# Minibinder swaps against bacterial GlmU

GlmU is a bifunctional bacterial enzyme that makes UDP-N-acetylglucosamine, a building block of the cell wall. The site on the segment used here consisted of short strands and loops, with exposed hydrophobic side chains bordered by charged ones.

Target sequence: MEMKNATIGEGTKVPHLSYVGDATIGDHTNIGAASVFVNYDGVAKHHTTIGSHCRTGSDNMFVAPVTVGDGVYTAAGSVITKDVPSGSLAVARGQQRNIEGWVARKRPGSAAAQAAQASSQEHDGQS

Starting minibinder, 65 residues: SKPWSEMSADELRRALAREIRRVKRDPNSSRHRRRLYRLVLRLMMKAPDDPKTQRIVLRAVAALQ

Backbone model:
């Protein structure tokens, strides 16, 4: 495992076989094996943010700049290039898709679902 | 046949170039995609700041999309 300029939250697990550069990862997130944080675009370094209570799949690439919210799942083999809203399943084994609301429907009662719900209620309370 | 763990950065970049071509020819192959991901990882762990590495990794990302 190689880490450069990375901030890792409490209870978060990052596997040994990974490259994590220029990233902030929240609390209680599980990063899948063989994850690569692509932190350079040929000109400058950029930052990736991953929230709390996420479960990312194995063989993922996070192409900075990108923000992944809270309570997010990513499918194995995904190349994440676009922001992922809280509570989504991101599937990017081709063009990236975000299936919003997936975590609440398929993982009800989970810490991920609760984290995603908290983010949504905060937004709704601001109108 | 040489294991990737024993390859130099130059050898890994050439292997990655070959795998990029395979993915472009067969973009839905799980095997080619997995191999491409693992080569990117090994190359980033070995020579992350080399401009040659950065250029080919970006090509790999483009090929996966």
């Amino acid at each position: 495992m190689e880490m450069k300029n990375a901030t890792i939250g409490e209870g978060t697990k990052v596997p040994h076989l990974s490259y994590v550069g220029d990233a902030t990862i929240g609390d209680h997130t599980n990063i899948g094996a063989a994850s690569v944080f692509v932190n350079y675009d040929g000109v400058a370094k950029h930052h990736t943010t991953i929230g709390s209570h996420c479960r990312t799949g194995s063989d993922n690439m996070f192409v900075a700049p990108v923000t992944v919210g809270d309570g997010v799942y990513t499918a194995a083999g995904s190349v994440i290039t676009k922001d992922v809203p809280s509570g989504s399943l991101a599937v990017a084994r081709g063009q990236q898709r975000n299936i919003e609301g997936w975590v609440a429907r398929k993982r009800p009662g989970s810490a991920a679902a609760q984290a995603a719900q908290a983010s949504s209620q905060e937004h709704d309370g601001q109108s | 046949s040489k294991p990737w763990s024993e390859m130099s950065a130059d050898e890994l970049r050439r292997a990655l170039a070959r795998e990029i071509r395979r993915v472009k020819r067969d973009p839905n192959s799980s095997r080619h995609r997995r191999r491409l991901y693992r080569l990117v990882l090994r190359l980033m762990m070995k020579a992350p700041d080399d401009p040659k590495t950065q250029r080919i990794v970006l090509r790999a990302v483009a090929a996966l999309q």

All structures and binding effects described here were predictions, obtained by evaluating modelled interfaces, and none was measured.

The starting binder met the target with its second and third helices. On helix 2, Tyr37, Val40, Leu41, Met44 and Met45 covered a surface that included the target's Met1, Leu17, Tyr19, Val36 and Met61, while the binder's Arg33 hydrogen-bonded to target backbone. In the following loop, binder Asp49 formed a salt bridge with target Lys4. Helix 3 lay along the target's Val38, Tyr40, Asp41, Val63 and Val79. Each mutant was made from the best design so far and compared with it.

## The central helices and their connecting loop

The mutant p.Arg34Lys/p.Asp49Glu scored about level with the starting design, which stayed in place. At binder position 34 in helix 2, lysine only grazed target Asp59, as arginine had. In the loop, the longer Glu49 kept the salt bridge to target Lys4 and also reached target Lys45. Both swaps preserved charge, and the added ion pair brought no net gain, perhaps because exposed salt bridges compete with water.

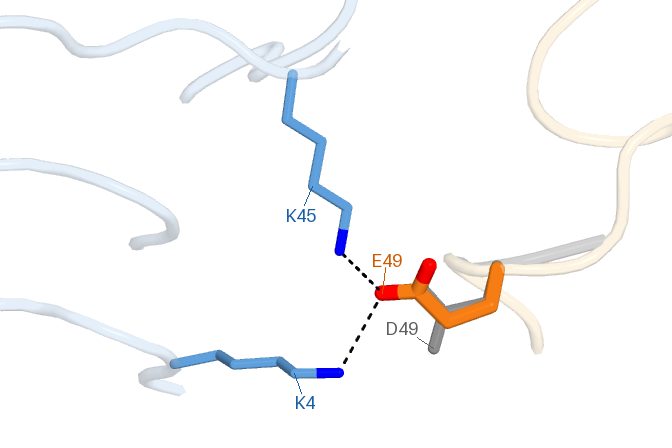
The p.Asp49Glu swap near target Lys4 and Lys45, with the old side chain in gray, the new one in orange and target residues in blue. Only one of the repeated predictions is pictured each time, with dashes for its possible hydrogen bonds; a bond that most other predictions lack is treated as absent in the text.

With p.Val40Phe/p.Met44Phe, the design was expected to be a weaker binder. On helix 2, Val40 had rested against target Val36 and Met61, and Met44 against target Tyr19. The mutant could not be placed reliably, so its contacts were unknown. Two rigid rings on neighbouring turns may have been too bulky for this surface, though either could have been responsible.

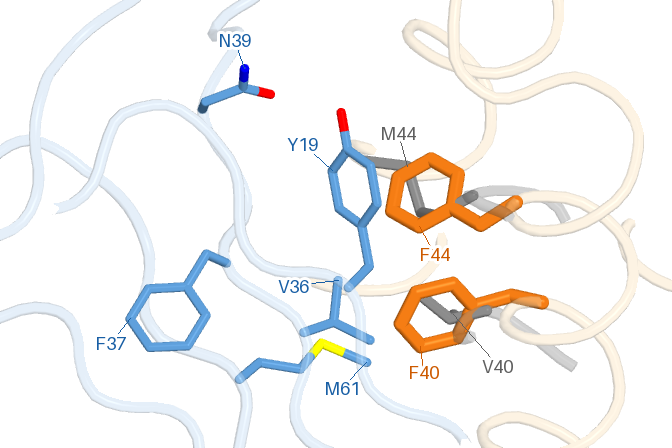
The p.Val40Phe and p.Met44Phe swaps with target Tyr19, Val36, Phe37, Asn39 and Met61.

The single swap p.Leu58Lys, in helix 3, scored below the best design so far. Leucine had packed against target Asp41, so a lysine might have seemed a natural partner, but no dependable binding arrangement emerged. Proximity to an acid does not ensure the geometry for a salt bridge, and the new charge may have been costly to bury.

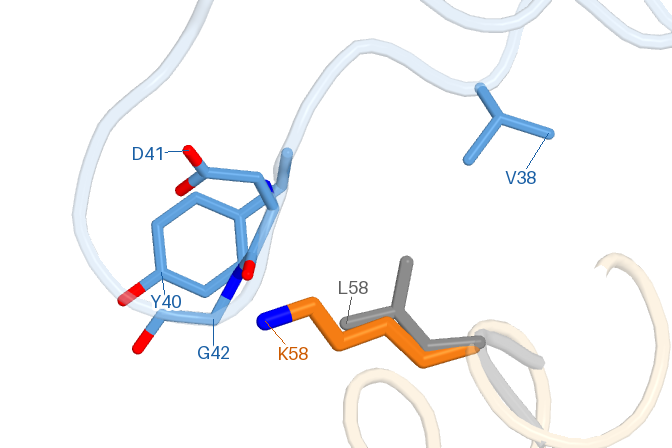
The p.Leu58Lys swap, laid onto the earlier design's pose, with target Val38, Tyr40, Asp41 and Gly42.

In the connecting loop, p.Pro48Glu left the modelled interface about as good as before and was not kept. Glutamate retained proline's packing on target Tyr19 and added salt bridges to target Lys4 and Lys45. Acid was evidently tolerated beside these lysines, but again extra pairing did not help. Losing proline's rigidity may have offset any benefit.

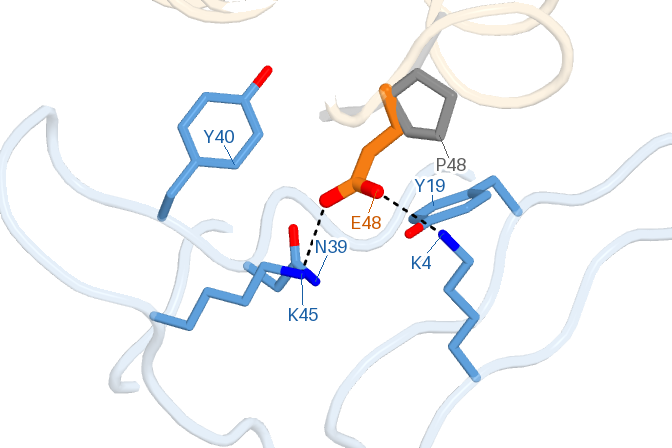
The p.Pro48Glu swap with target Lys4, Tyr19, Asn39, Tyr40 and Lys45.

## The rim and the Leu17 patch

The pair p.Arg33Phe/p.Gln54Met gave a poorer predicted binder. Arg33, in helix 2, had hydrogen-bonded to the backbone of target Gly77 and Arg93, and Gln54, in helix 3, had leaned on target Tyr40. The mutant's position on the target was uncertain. Phenylalanine cannot donate those hydrogen bonds, a plausible cost, but the effect of the methionine could not be separated from it.

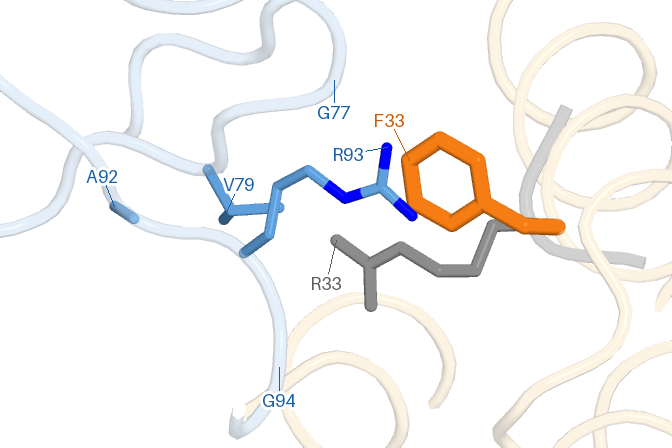
The p.Arg33Phe swap with target Gly77, Val79, Ala92, Arg93 and Gly94.

The modelled interface deteriorated with p.Arg33Tyr/p.Gln65Met, which yielded no trustworthy complex. Tyrosine offers one hydroxyl on a stiff ring, probably a poor substitute for arginine's flexible reach to the target backbone. The binder's terminal Gln65 had only brushed target Val79, Thr81, Gly94 and Gln95, but its replacement could also have contributed.

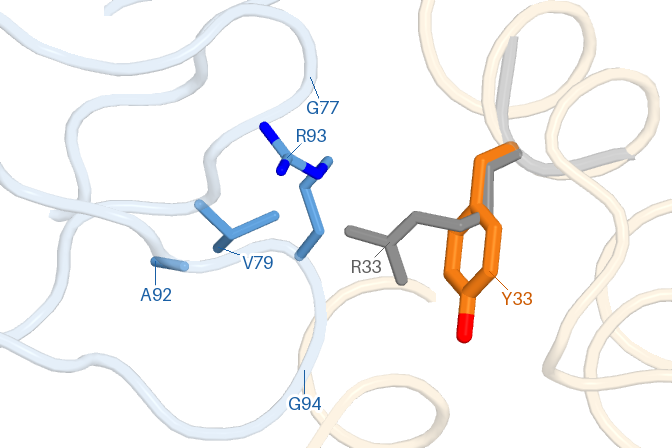
The p.Arg33Tyr swap, laid onto the earlier design's pose, with target Gly77, Val79, Ala92, Arg93 and Gly94.

For p.Leu41Ala/p.Leu58Ala, predicted binding was essentially unchanged, and the starting design remained the reference. Leu41, in helix 2, had packed on target Leu17, Ser18, Tyr19, Ala34 and Val36, whereas alanine only skimmed Leu17 and Val36. Binder Ala58 made no lasting contact in place of leucine's with target Asp41. Meanwhile binder Met45 gained packing on target Leu17, which may have compensated. A residue with many neighbours was therefore not necessarily indispensable.

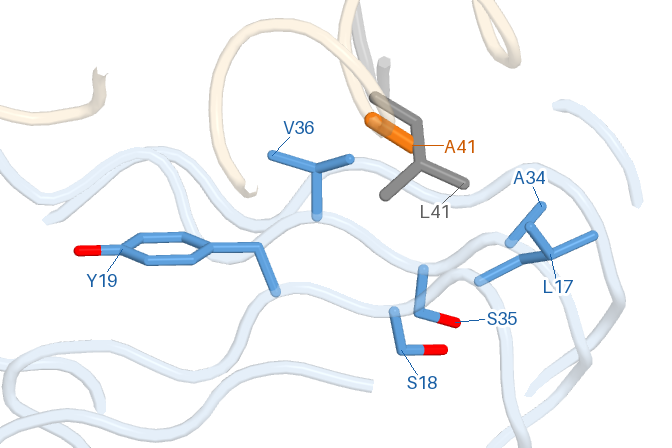
The p.Leu41Ala swap with target Leu17, Ser18, Tyr19, Ala34, Ser35 and Val36.

The helix 2 mutant p.Met44Leu/p.Met45Arg scored below the best design so far. The two methionines had touched target Tyr19 and Met1, respectively, and without them the binder found no convincing placement. Leucine is branched and less adaptable than methionine, while arginine brought charge to a largely nonpolar contact. Either change could have disturbed the fit.

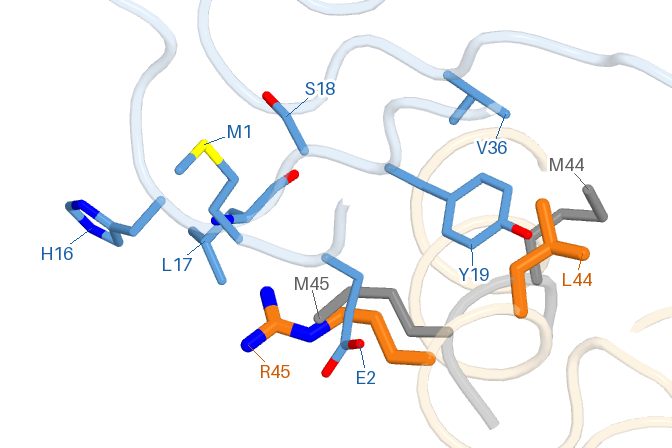
The p.Met44Leu and p.Met45Arg swaps with target Met1, Glu2, His16, Leu17, Ser18, Tyr19 and Val36.

A design carrying p.Arg38Gly/p.Gln65Arg was expected to bind more weakly. Binder Arg38 had packed on target Ala34, and Gln65 had sat loosely near target Val79 and Thr81. How the mutant would dock was unresolved. Glycine removes the side chain and tends to destabilize helices, so it may have loosened helix 2, although the new terminal arginine was an equally untested influence.

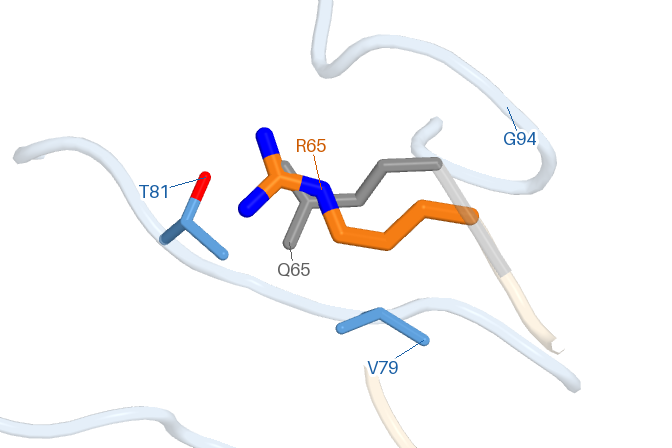
The p.Gln65Arg swap with target Val79, Thr81 and Gly94.

The combination p.Arg38His/p.Leu41Ala was a better predicted binder and became the best design so far. Histidine traded arginine's packing on target Ala34 for light contact with target Leu17, Ala34 and Asp59. Ala41 kept only Leu17 from leucine's broad footprint, and binder Arg42 and Met45 both gained packing on that same target residue. Smaller side chains may have let helix 2 settle around Leu17. Since p.Leu41Ala had earlier been neutral alongside a different partner, neither swap could take the credit alone.

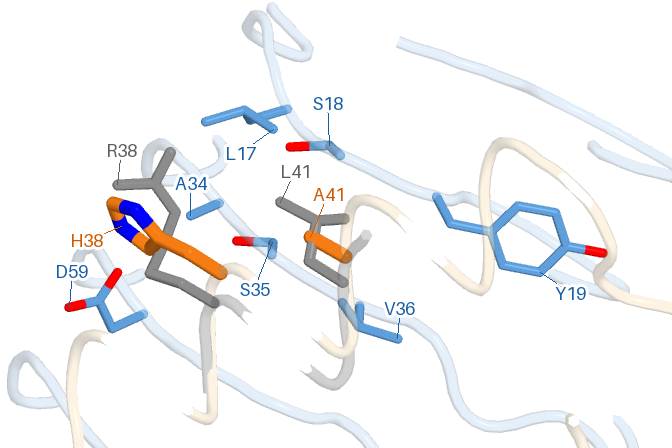
The p.Arg38His and p.Leu41Ala swaps with target Leu17, Ser18, Tyr19, Ala34, Ser35, Val36 and Asp59.

## Helix 2 and the scaffold behind it

On that background, the modelled interface improved with p.Leu16Ile/p.Tyr37Met, and both swaps were carried forward. Binder position 16, in helix 1, had no persistent target contact with either residue. Met37 preserved tyrosine's packing on target Asp59, Met61 and Gly77 but gave up the hydrogen bond to the Gly77 backbone. Binder Arg33 also lost its bond to the backbone of target Arg93. These losses did not explain the gain, which might have come from methionine's more pliable fit or from altered packing within the binder.

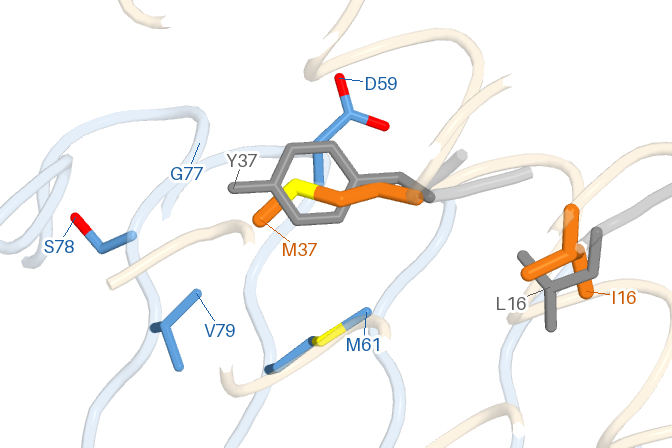
The p.Leu16Ile and p.Tyr37Met swaps with target Asp59, Met61, Gly77, Ser78 and Val79.

By itself, p.Arg42Trp scored far below the best design so far. This helix 2 arginine had packed on target Leu17, and the tryptophan mutant had no reliable bound arrangement. Arginine can lay its hydrocarbon stem against a leucine while leaving its charge in water. A broad, rigid indole probably could not do the same job, and the swap also removed a positive charge.

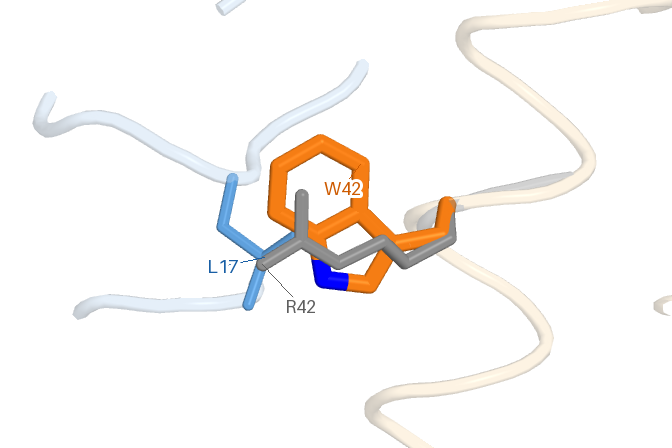
The p.Arg42Trp swap, laid onto the earlier design's pose, with target Leu17.

The lone swap p.Trp4Met was expected to give a stronger binder, and it became the new best design so far. Position 4 lay in the binder's N-terminal loop, where neither residue made steady contact with the target. The improvement belonged to this swap, but contacts did not account for it. An indirect effect on the binder's fold was one possibility.

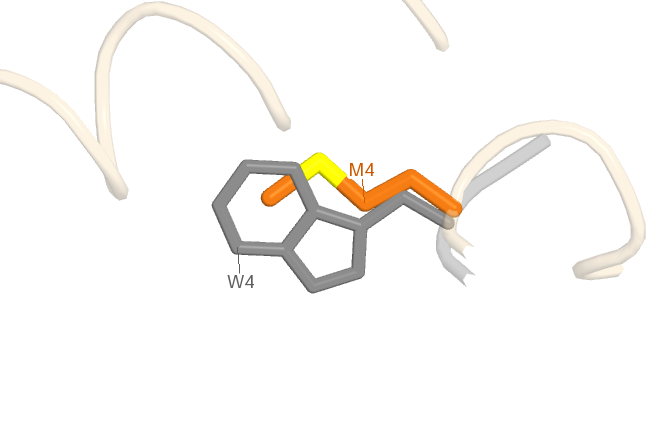
The p.Trp4Met swap, with no target residue close enough to be drawn.

## The Tyr19 surface and its flanks

With p.His38Arg/p.Met44Tyr, the design was a much poorer predicted binder. In the best design so far, His38 packed on target Leu17 and hydrogen-bonded to target Asp59, while Met44 lay against target Tyr19, Val36 and Tyr40. Arginine packed on Asp59 and formed a salt bridge with it, but left Leu17. Tyrosine kept Tyr19 and Val36 and exchanged Tyr40 for target Val38.

Elsewhere, binder Arg33 gained a hydrogen bond to the target's Gly77 backbone and packing on its Arg93, and binder Met37 reached target Asn60. However, binder Ala41 lost target Leu17, and binder Met45 lost target Met1 and Ser18. The pattern suggested that helix 2 had tilted away from the Leu17 patch, at a cost the new contacts could not repay.

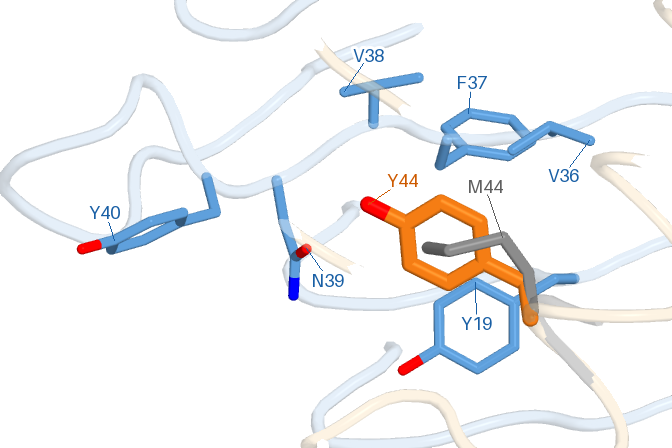
The p.Met44Tyr swap with target Tyr19, Val36, Phe37, Val38, Asn39 and Tyr40.

The modelled interface deteriorated sharply with p.Met44Phe/p.Val61Trp. Binder Met44 had fitted among target Tyr19, Val36 and Tyr40, and binder Val61, in helix 3, against target Met61 and Val63. No credible docking was found for the mutant. Both swaps put large rings into already occupied spaces, so crowding at one or both was a reasonable inference.

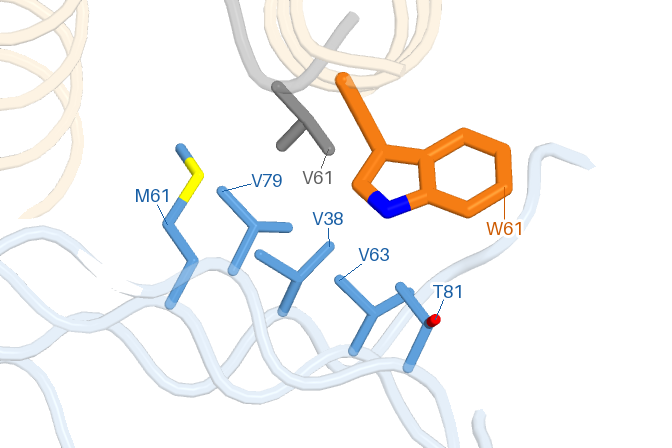
The p.Val61Trp swap with target Val38, Met61, Val63, Val79 and Thr81.

The mutant p.Asp49Tyr/p.Gln65Ala was expected to be a far weaker binder. By this stage binder Asp49 paired with both target Lys4 and Lys45, and binder Gln65 packed on target Val79. The mutant's binding mode was left in doubt. Tyrosine removed the loop's negative charge, which the tolerated glutamate had preserved, so one acid here may have mattered even though more pairing had not helped. Shortening residue 65 could have added to the loss.

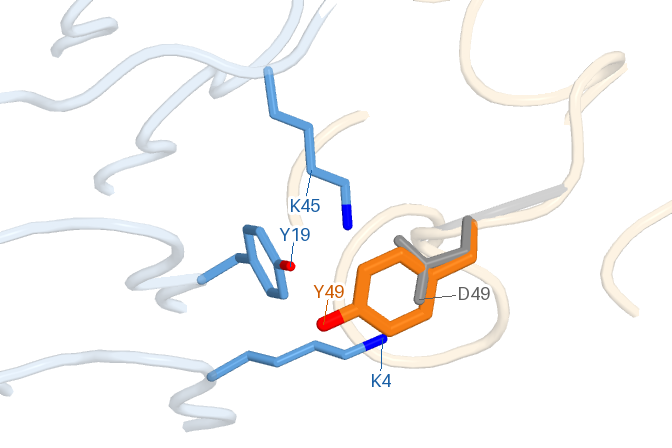
The p.Asp49Tyr swap, laid onto the earlier design's pose, with target Lys4, Tyr19 and Lys45.

The pair p.His38Tyr/p.Met44Trp scored well below the best design so far and could not be positioned with confidence. Tyrosine may have been too long to reproduce histidine's fit between target Leu17 and Asp59. Tryptophan may have overfilled methionine's space beside target Tyr19, Val36 and Tyr40. Every mutant that replaced binder Met44 had scored lower, though each carried a second swap.

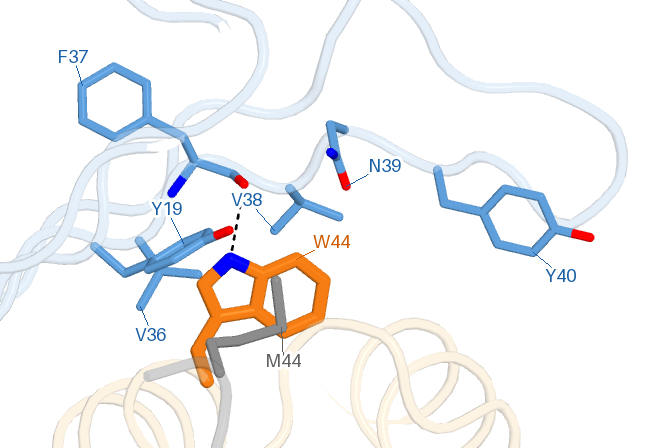
The p.Met44Trp swap with target Tyr19, Val36, Phe37, Val38, Asn39 and Tyr40.

## The interface as a whole

The best design overall was p.Trp4Met/p.Leu16Ile/p.Tyr37Met/p.Arg38His/p.Leu41Ala. It scored far above the starting design, and its interface was predicted with confidence.

Final sequence: SKPMSEMSADELRRAIAREIRRVKRDPNSSRHRRRLMHLVARLMMKAPDDPKTQRIVLRAVAALQ

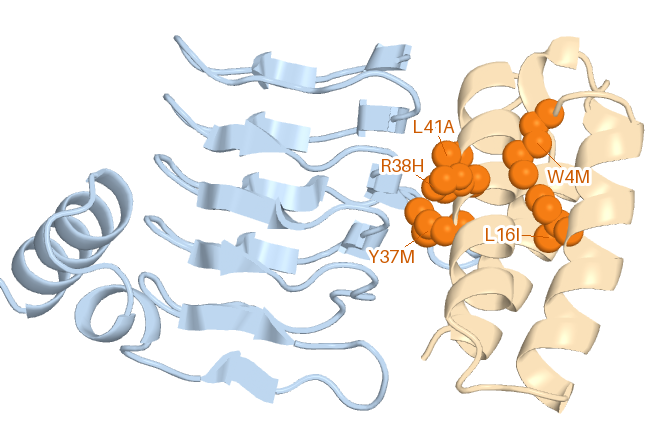
The whole final complex, with the target in pale blue, the binder in pale orange and side chains that differ from the start as orange spheres.

The predictions favored a helix 2 fitted closely around target Leu17, with a compact hydrogen-bonding histidine at binder position 38, a small alanine at 41, arginine at 42 and methionine at 45. Flexible methionines at binder positions 37 and 44, with a small valine at 40, suited the surface running from target Met61 across Val36 to Tyr19. An acid at binder position 49 complemented target Lys4 and Lys45. On helix 3, modest aliphatic residues at 57, 58, 61 and 64 covered target Val38, Tyr40, Asp41, Met61 and Val63, flanked by glutamines at 54 and 65. Away from the target, methionine was preferred to tryptophan at binder position 4.

The clearest things to avoid were tryptophan at binder position 42 and lysine at 58, each tested alone. Paired swaps also argued, less directly, against new aromatic rings at 33, 40, 44, 49 and 61, and against glycine or tyrosine at 38. Extra salt bridges brought no predicted gain, and the modelled site appeared to reward close fit over added bulk or charge.